# Designing a minibinder against RsfS

The target is the ribosomal silencing factor RsfS from Tissierellia bacterium.

Target sequence: MNSNDIARLMMKKLKERQGEDLLAYDISTASLGADVLVIATGRNTRHASALADELAELGRDSGLTLASREGRASGGWILLDFESIIVNVLDPQNRDYYALERLWKEYPLLDESSQY

Starting binder sequence: MSVSAIVSRFIEALEESGPGKRSYLIRLMADLAEVLEENGFDEDEYYEAFQELMEEYRELRRRRRR

In silico complex, binder last:
């Protein structure tokens, strides 16, 4: 299963668990050593943590190595580095404040929306 | 303060991290974006600064490879 397939599973899990404002960017061309960057919003810090826990388990079950799990002290921005996939789960306040999508807007989205 | 001066400070922070973690790069990019916004720089200057920081990270990765 390639990085895009695993990232799509993560997106489905996030949606199933009521994650919001879900984005997955194909960053394979950025030469940063990762293929996909995922951004998600939980309703609050506790929900963001629960989403991150679910994704850590899914990544492990998919054969990924969780190289690091990092977060701000408040728990409002959790970063999971699976090497090929980087996941960011934020609460609503931090999602709006950092607006991470502006850093990656030049990269195509991995979503399954038809463009044709 | 110029975009170049601001970016240089963030490049120094990235270099001090040693081999350069991607998680640290992403956090620095978010902080850089915030500082640039506070100083009123336009989108082209913002994008250019972002690319400079990413390029330094790529350079640090290359130096780590044998």
């Amino acid at each position: 299963m390639n990085s895009n397939d695993i990232a799509r599973l993560m997106m489905k899990k996030l949606k199933e668990r009521q994650g919001e404002d879900l984005l997955a960017y194909d960053i394979s061309t950025a030469s940063l050593g990762a293929d996909v960057l995922v951004i998600a919003t939980g309703r609050n810090t506790r929900h963001a943590s629960a989403l991150a826990d679910e994704l850590a388990e899914l990544g492990r079950d998919s054969g990924l190595t969780l190289a690091s799990r990092e977060g701000r002290a408040s728990g409002g921005w959790i970063l999971l580095d699976f090497e090929s996939i980087i996941v960011n789960v934020l609460d609503p306040q931090n999602r709006d404040y950092y607006a991470l999508e502006r850093l990656w807007k030049e990269y195509p989205l991995l979503d399954e929306s038809s463009q044709y | 303060m110029s975009v170049s001066a601001i970016v240089s400070r963030f490049i120094e922070a990235l270099e001090e991290s040693g081999p350069g973690k991607r998680s640290y790069l992403i956090r620095l990019m978010a902080d850089l974006a915030e500082v640039l916004e506070e100083n009123g720089f336009d989108e082209d200057e913002y994008y250019e600064a972002f690319q400079e920081l990413m390029e330094e990270y790529r350079e640090l990765r290359r130096r780590r490879r044998r």

Every structure and outcome here is a computational prediction, and none comes from a binding experiment.

## Variant 1

Arg22→Asp scores far below the starting binder, our first running best. In the binder's second helix, Arg22 forms a salt bridge with target Asp81 and hydrogen bonds to the backbone of target Gly33 and Glu83. The variant cannot be placed reliably, plausibly because a short, negative side chain is a poor match for this acidic site.

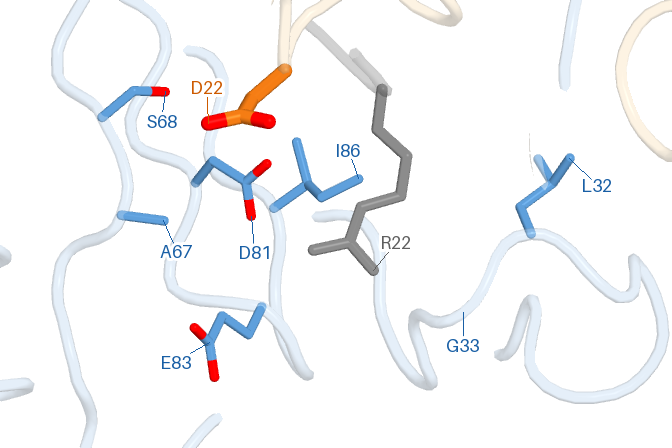
Arg22→Asp, laid onto the earlier pose near target Gly33, Asp81 and Glu83, with the old side chain gray, the new one orange and target residues blue. Throughout, dashed lines are the polar contacts of just the one model drawn; the text counts only contacts that most of the models share.

## Variant 2

Leu25→Ile/Asp31→Ser/Tyr46→Glu/Arg58→Trp is far less likely to bind, by the model. Originally, binder Leu25 rests on target Leu32, binder Asp31 pairs with target Arg72, and binder Arg58 hydrogen bonds to the backbone of target Ala30. Binder Tyr46 only grazes target Arg102. No dependable pose emerges, and the loss cannot be assigned to one mutation.

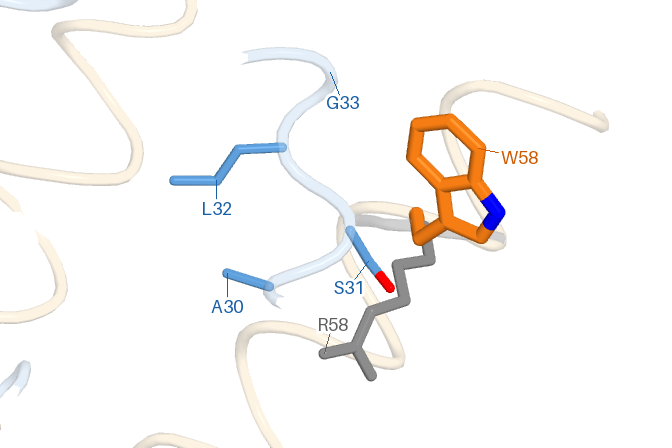
Arg58→Trp beside target Ala30, Ser31, Leu32 and Gly33.

## Variant 3

With Lys21→Glu/Ile26→Val/Glu43→Asp/Phe50→Met, the modelled interface deteriorates. Binder Ile26 packs against target Leu79 and Ile86, whereas the smaller valine only brushes its neighbours. Shortening binder Glu43 loses the salt bridge to target Lys105. The new Met50 keeps its contact with target Leu103, and the new Glu21 hardly reaches target Asp81. Either shortened side chain could contribute to the decline.

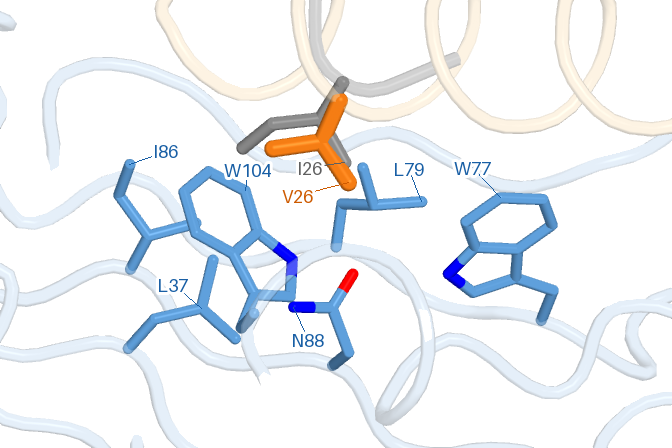
Ile26→Val among target Leu37, Trp77, Leu79, Ile86, Asn88 and Trp104.

## Variant 4

Tyr24→Asp scores above the starting design and becomes the running best. The tyrosine, in the binder's second helix, has no stable target contact. The aspartate lies near target Glu70, a like charge that would normally be unfavourable, but binder Lys21 gains a salt bridge to that glutamate. The benefit may therefore be indirect, coming through the arrangement of neighbouring side chains.

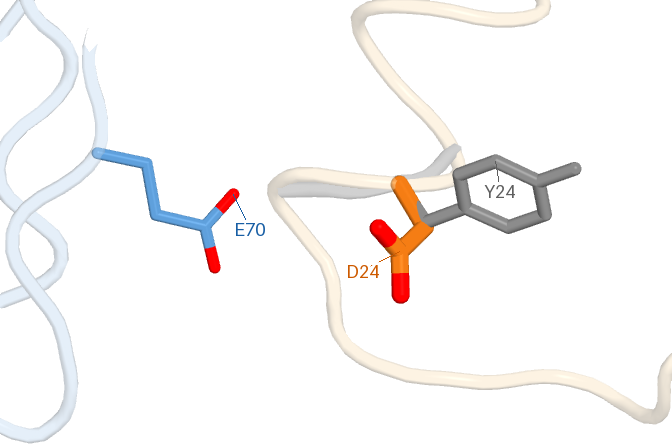
Tyr24→Asp near target Glu70.

## Variant 5

Asp24→Arg/Glu34→Tyr/Glu43→Asp/Arg58→His falls far below the running best. Binder position 34 still touches target Tyr97 but gives up a salt bridge to target Arg102. The new His58 loses the hydrogen bond to the backbone of target Ala30, and the new Arg24 finds no lasting partner. This time binder Asp43 does pair with target Lys105, so shortening it need not break that bridge.

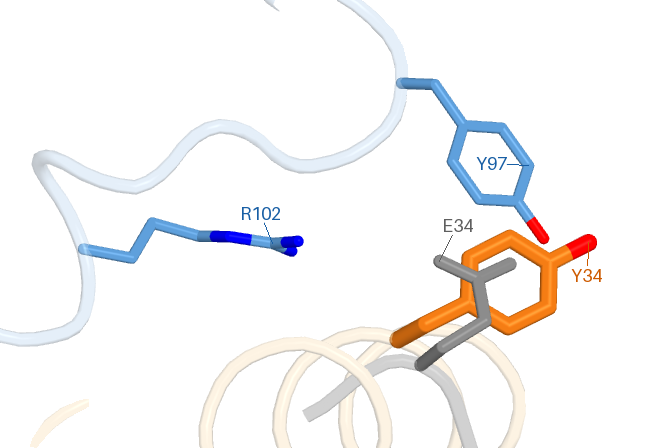
Glu34→Tyr beside target Tyr97 and Arg102.

## Variant 6

Arg27→Tyr/Asp44→Trp/Phe50→Ala/Met54→Tyr leaves the binder much less likely to bind, by the model. In the running best, Arg27 pairs with target Glu70, Phe50 packs against target Leu103, and Met54 against target Leu32. Binder Asp44 has no stable contact. The variant's placement is uncertain, perhaps because a charge pair and hydrophobic packing are disturbed together.

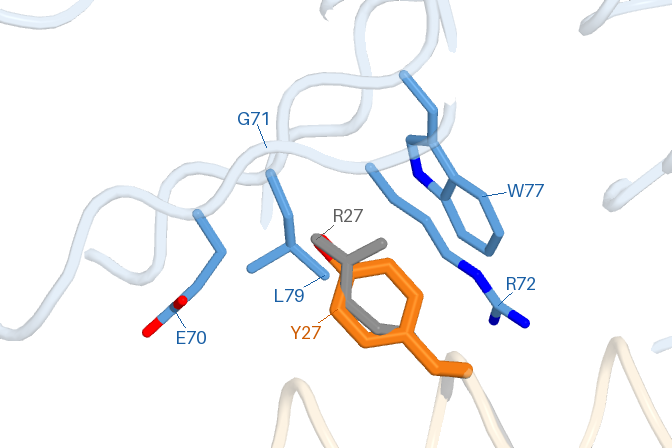
Arg27→Tyr near target Glu70, Arg72, Trp77 and Leu79.

## Variant 7

Under Arg22→Val/Leu25→Ala/Arg27→Phe/Met29→Ile, the modelled interface deteriorates sharply. The binder's Val22 touches target Leu32 but cannot reproduce arginine's hydrogen bonds or salt bridge. Its Ala25 no longer reaches that leucine, and its Ile29 keeps target Leu103 while losing Trp104. The new Phe27 spreads over target Glu70, Arg72, Trp77 and Leu79, which apparently does not offset the losses.

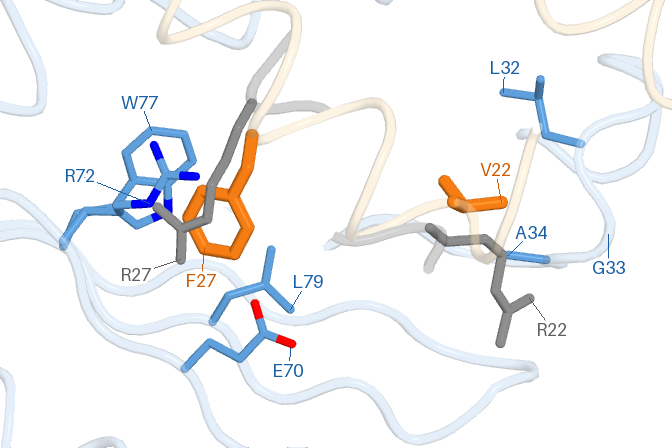
Arg22→Val and Arg27→Phe with target Leu32, Glu70, Arg72, Trp77 and Leu79.

## Variant 8

Ala33→Gln scores below the running best. The alanine, in the binder's second helix, sits against target Arg102, while the glutamine contacts target Leu103 instead. Arg102 switches its salt bridge from binder Glu34 to Glu43, and binder Ile26 loses target Trp104. A longer, polar side chain may crowd a spot where a methyl group fits.

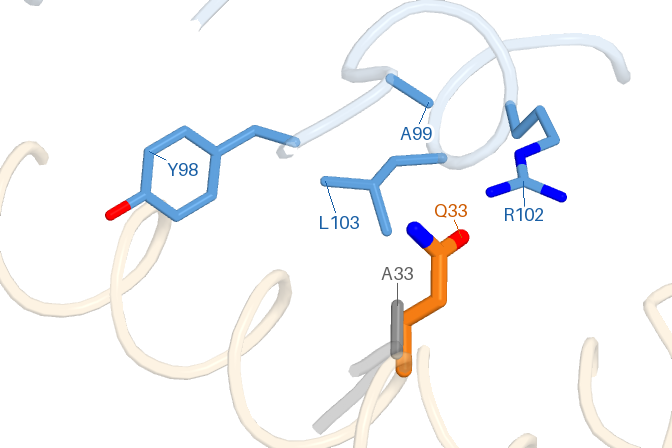
Ala33→Gln beside target Tyr98, Ala99, Arg102 and Leu103.

## Variant 9

Arg58→Met scores about level with the running best and is not kept. In the binder's third helix, methionine gives up the hydrogen bond to the backbone of target Ala30, keeps contact with target Ser31 and adds packing against target Leu32. Nonpolar contact seems a fair exchange for the polar bond here.

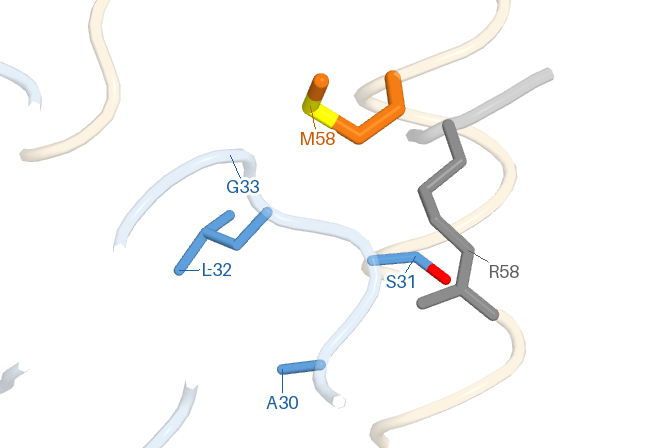
Arg58→Met beside target Ala30, Ser31 and Leu32.

## Variant 10

Ile26→Leu makes binding less likely, by the model. The binder's isoleucine nestles among target Trp77, Leu79, Ile86 and Trp104. Leucine reaches target Leu37 but loses Trp77. The two side chains have the same size and branch at different points, so this hydrophobic pocket appears sensitive to shape.

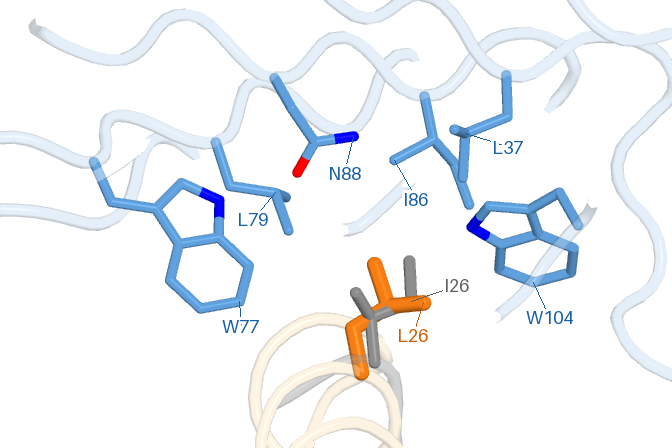
Ile26→Leu among target Leu37, Trp77, Leu79, Ile86 and Trp104.

## Variant 11

Arg22→Tyr/Asp24→Tyr/Arg27→Tyr/Tyr46→Gln scores far below the running best. The binder's Tyr22 and Tyr27 both pack against the target, but the salt bridges to target Asp81 and Glu70 vanish, as do Arg22's hydrogen bonds to the target backbone. The restored Tyr24 has no stable contact, and the new Gln46 hydrogen bonds to target Arg102. Aromatic packing may be a poor substitute for the arginines' charge, though neither replacement is isolated.

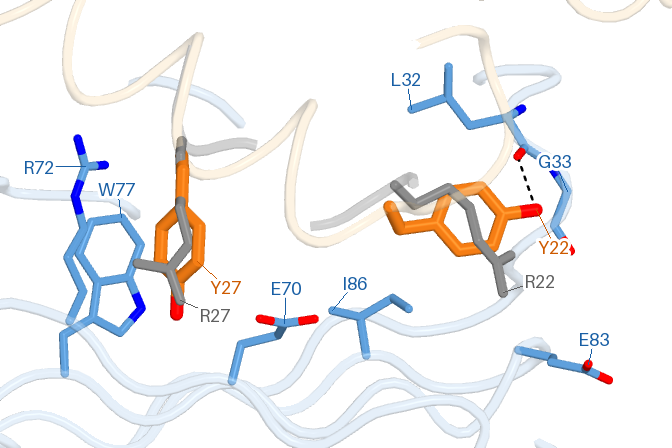
Arg22→Tyr and Arg27→Tyr with target Leu32, Glu70, Arg72, Trp77 and Ile86.

## Variant 12

With Asp44→Trp alone, the modelled interface deteriorates. Neither residue at this position in the binder's third helix holds a target contact. Farther away, binder Arg22 loses its packing against target Leu32, and binder Ile26 loses target Trp104. The local contacts do not explain these shifts.

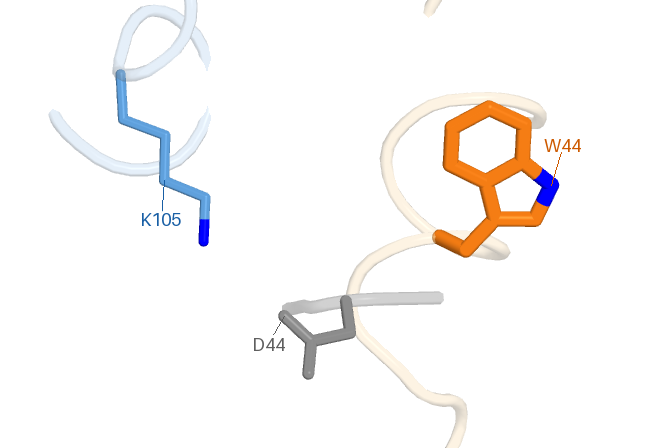
Asp44→Trp near target Lys105.

## Variant 13

Tyr47→Arg is about as likely to bind as the running best, by the model, and is not carried forward. Both side chains reach from the binder's third helix to target Glu106, and arginine adds a salt bridge. Such a pair can bring little net gain, possibly because both charges already interact well with water.

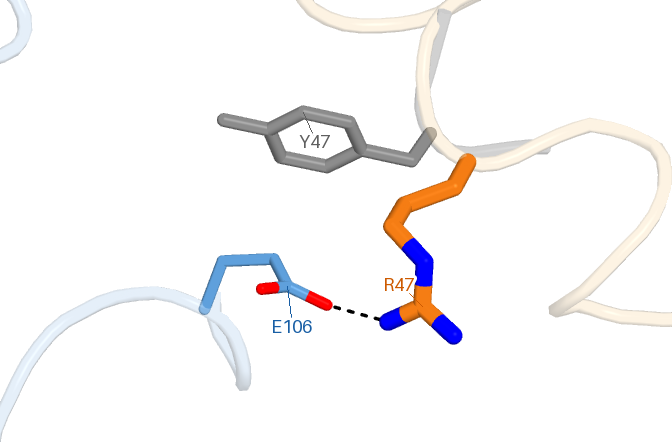
Tyr47→Arg beside target Glu106.

## Variant 14

Phe50→Glu scores below the running best. Position 50, in the binder's third helix, still touches target Leu103, but now offers it a charged side chain in place of a nonpolar ring. Binder Ile26 also loses target Trp104. The likely lesson is that a contact can persist while its chemistry becomes less suitable.

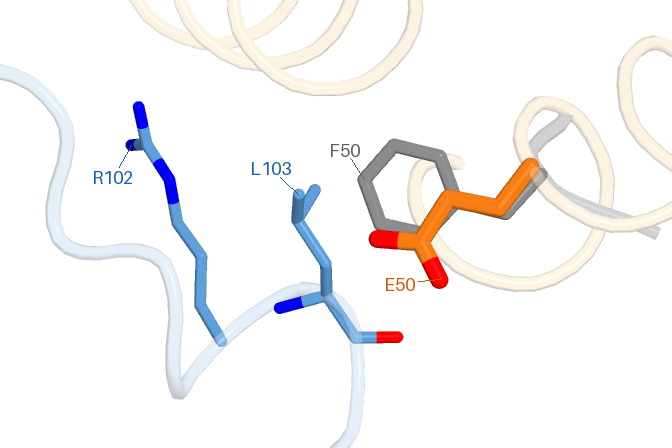
Phe50→Glu beside target Arg102 and Leu103.

## Variant 15

Arg27→Pro makes the modelled interface deteriorate severely, with no reliable pose. The binder's arginine pairs with target Glu70, despite lying near the like charge of target Arg72. Proline removes that pairing and also lacks the backbone hydrogen needed within a helix. The result could reflect a distorted second helix as much as a missing charge.

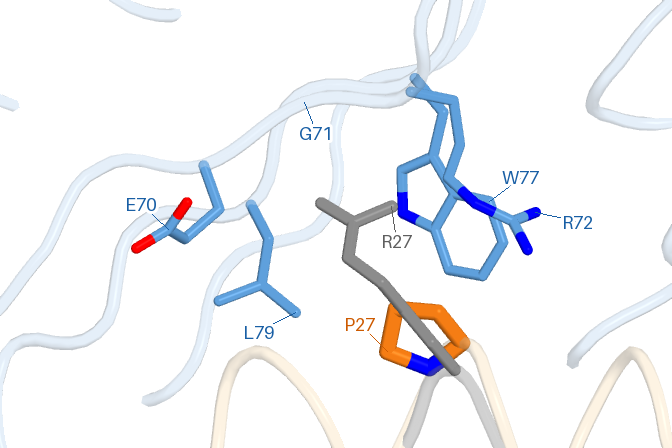
Arg27→Pro near target Glu70, Arg72 and Trp77.

## Variant 16

Arg22→Asn/Ser23→Trp/Met29→Trp/Met54→Leu is far less likely to bind, by the model. Besides removing binder Arg22's polar network, it puts bulky rings in place of binder Ser23, which hydrogen bonds to target Glu70, and binder Met29, which packs against target Leu103 and Trp104. It also alters a contact with target Leu32 at binder position 54. The pose is too uncertain to show which change matters.

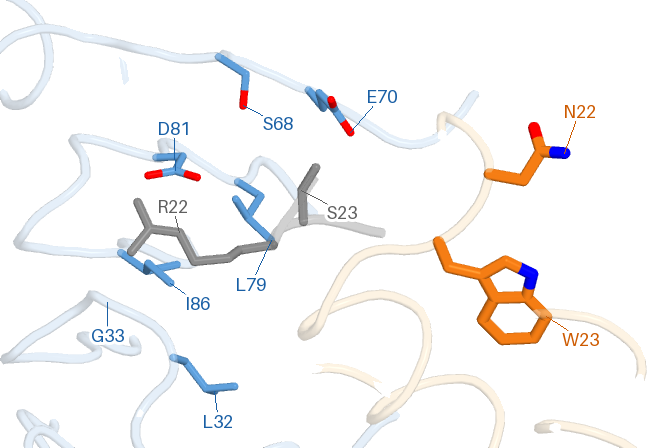
Arg22→Asn and Ser23→Trp, laid onto the earlier pose near target Glu70, Leu79, Asp81 and Ile86.

## Variant 17

Ser23→Ile/Ala30→Leu/Met54→Gln/Arg58→Met scores far above the running best and replaces it. The binder's Ile23 packs across target Glu70, Gly71, Trp77 and Leu79, with a backbone hydrogen bond involving Glu70. Where binder Ala30 touches target Trp77, leucine extends to target Tyr98, Leu100 and Leu103. Binder Gln54 and Met58 both rest on target Leu32.

Better coverage of hydrophobic surface from positions 23 and 30 is a plausible explanation, especially since Arg58→Met alone makes little difference. Still, no single mutation can be given the credit.

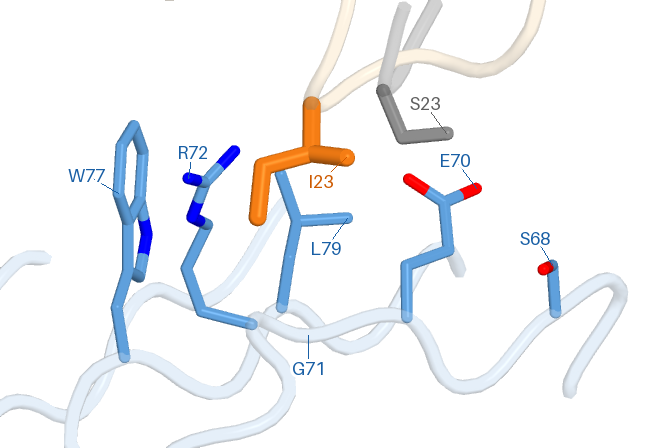
Ser23→Ile beside target Glu70, Gly71, Trp77 and Leu79.

## Variant 18

Arg61→Tyr scores below the new running best. Near the end of the binder's third helix, Arg61 now forms a salt bridge with target Asp81. Tyrosine is uncharged and only skims that aspartate, so the lost charge pair probably accounts for the decline.

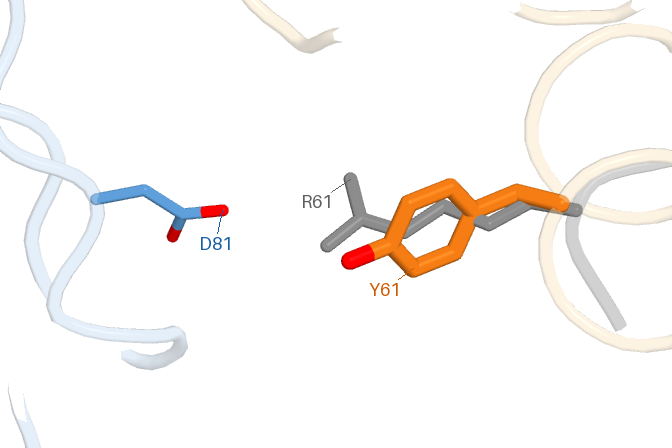
Arg61→Tyr near target Asp81.

## Variant 19

With Leu25→Tyr, the modelled interface deteriorates. Binder Leu25 now only grazes target Leu32, whereas tyrosine packs against it, as does binder Tyr57. However, binder Tyr47 loses target Tyr107, and binder Gln51 loses its packing against target Ala30. The larger ring may gain local contact at the cost of displacing the third helix.

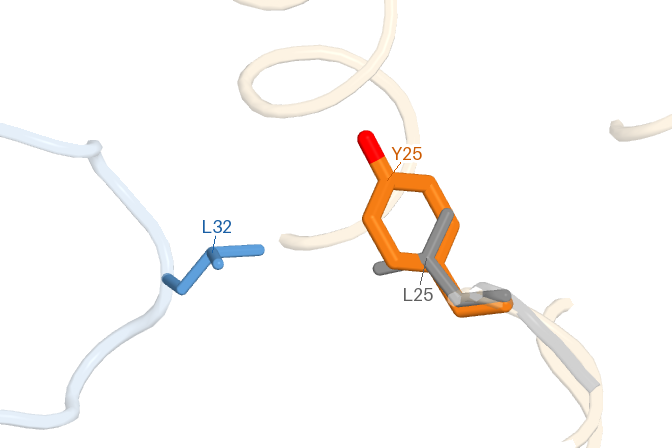
Leu25→Tyr beside target Leu32.

## What the predictions favor

The best design overall is variant 17, which carries Tyr24→Asp together with Ser23→Ile/Ala30→Leu/Met54→Gln/Arg58→Met. It scores far above the start, and its interface is predicted with confidence.

Final binder sequence: MSVSAIVSRFIEALEESGPGKRIDLIRLMLDLAEVLEENGFDEDEYYEAFQELQEEYMELRRRRRR

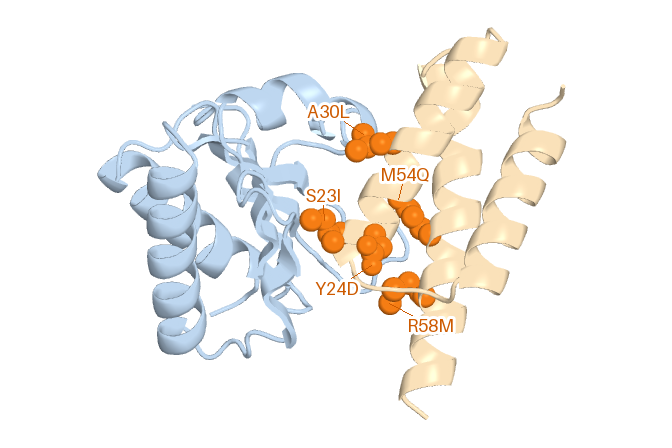
The final complex, with the target pale blue, the binder pale orange and side chains that differ from the start shown as orange spheres.

The predictions favor a well-fitted hydrophobic core. Binder Ile23 and Ile26 cover the region around target Trp77, Leu79 and Trp104, with isoleucine preferred to leucine at 26. Binder Met29, Leu30 and Phe50 converge on target Leu103. Target Leu32 accepts packing from binder Gln54 and Met58, and position 58 does about equally well with arginine or methionine.

Around this core, the predictions favor arginine at binder positions 22 and 61, both paired with target Asp81. Every variant replacing binder Arg27, which finally hydrogen bonds to target Tyr98, fares poorly, although only proline is tested alone. Binder Glu43 pairs with target Lys105, binder position 47 tolerates tyrosine or arginine, and aspartate is preferred to tyrosine at 24.

The changes to avoid, by the model, are negative charge at binder positions 22 or 50, proline within the second helix, and the bulkier replacements tried at 25, 33 and 44. An added contact is a poor guide by itself, because the rest of the interface has to stay in place around it.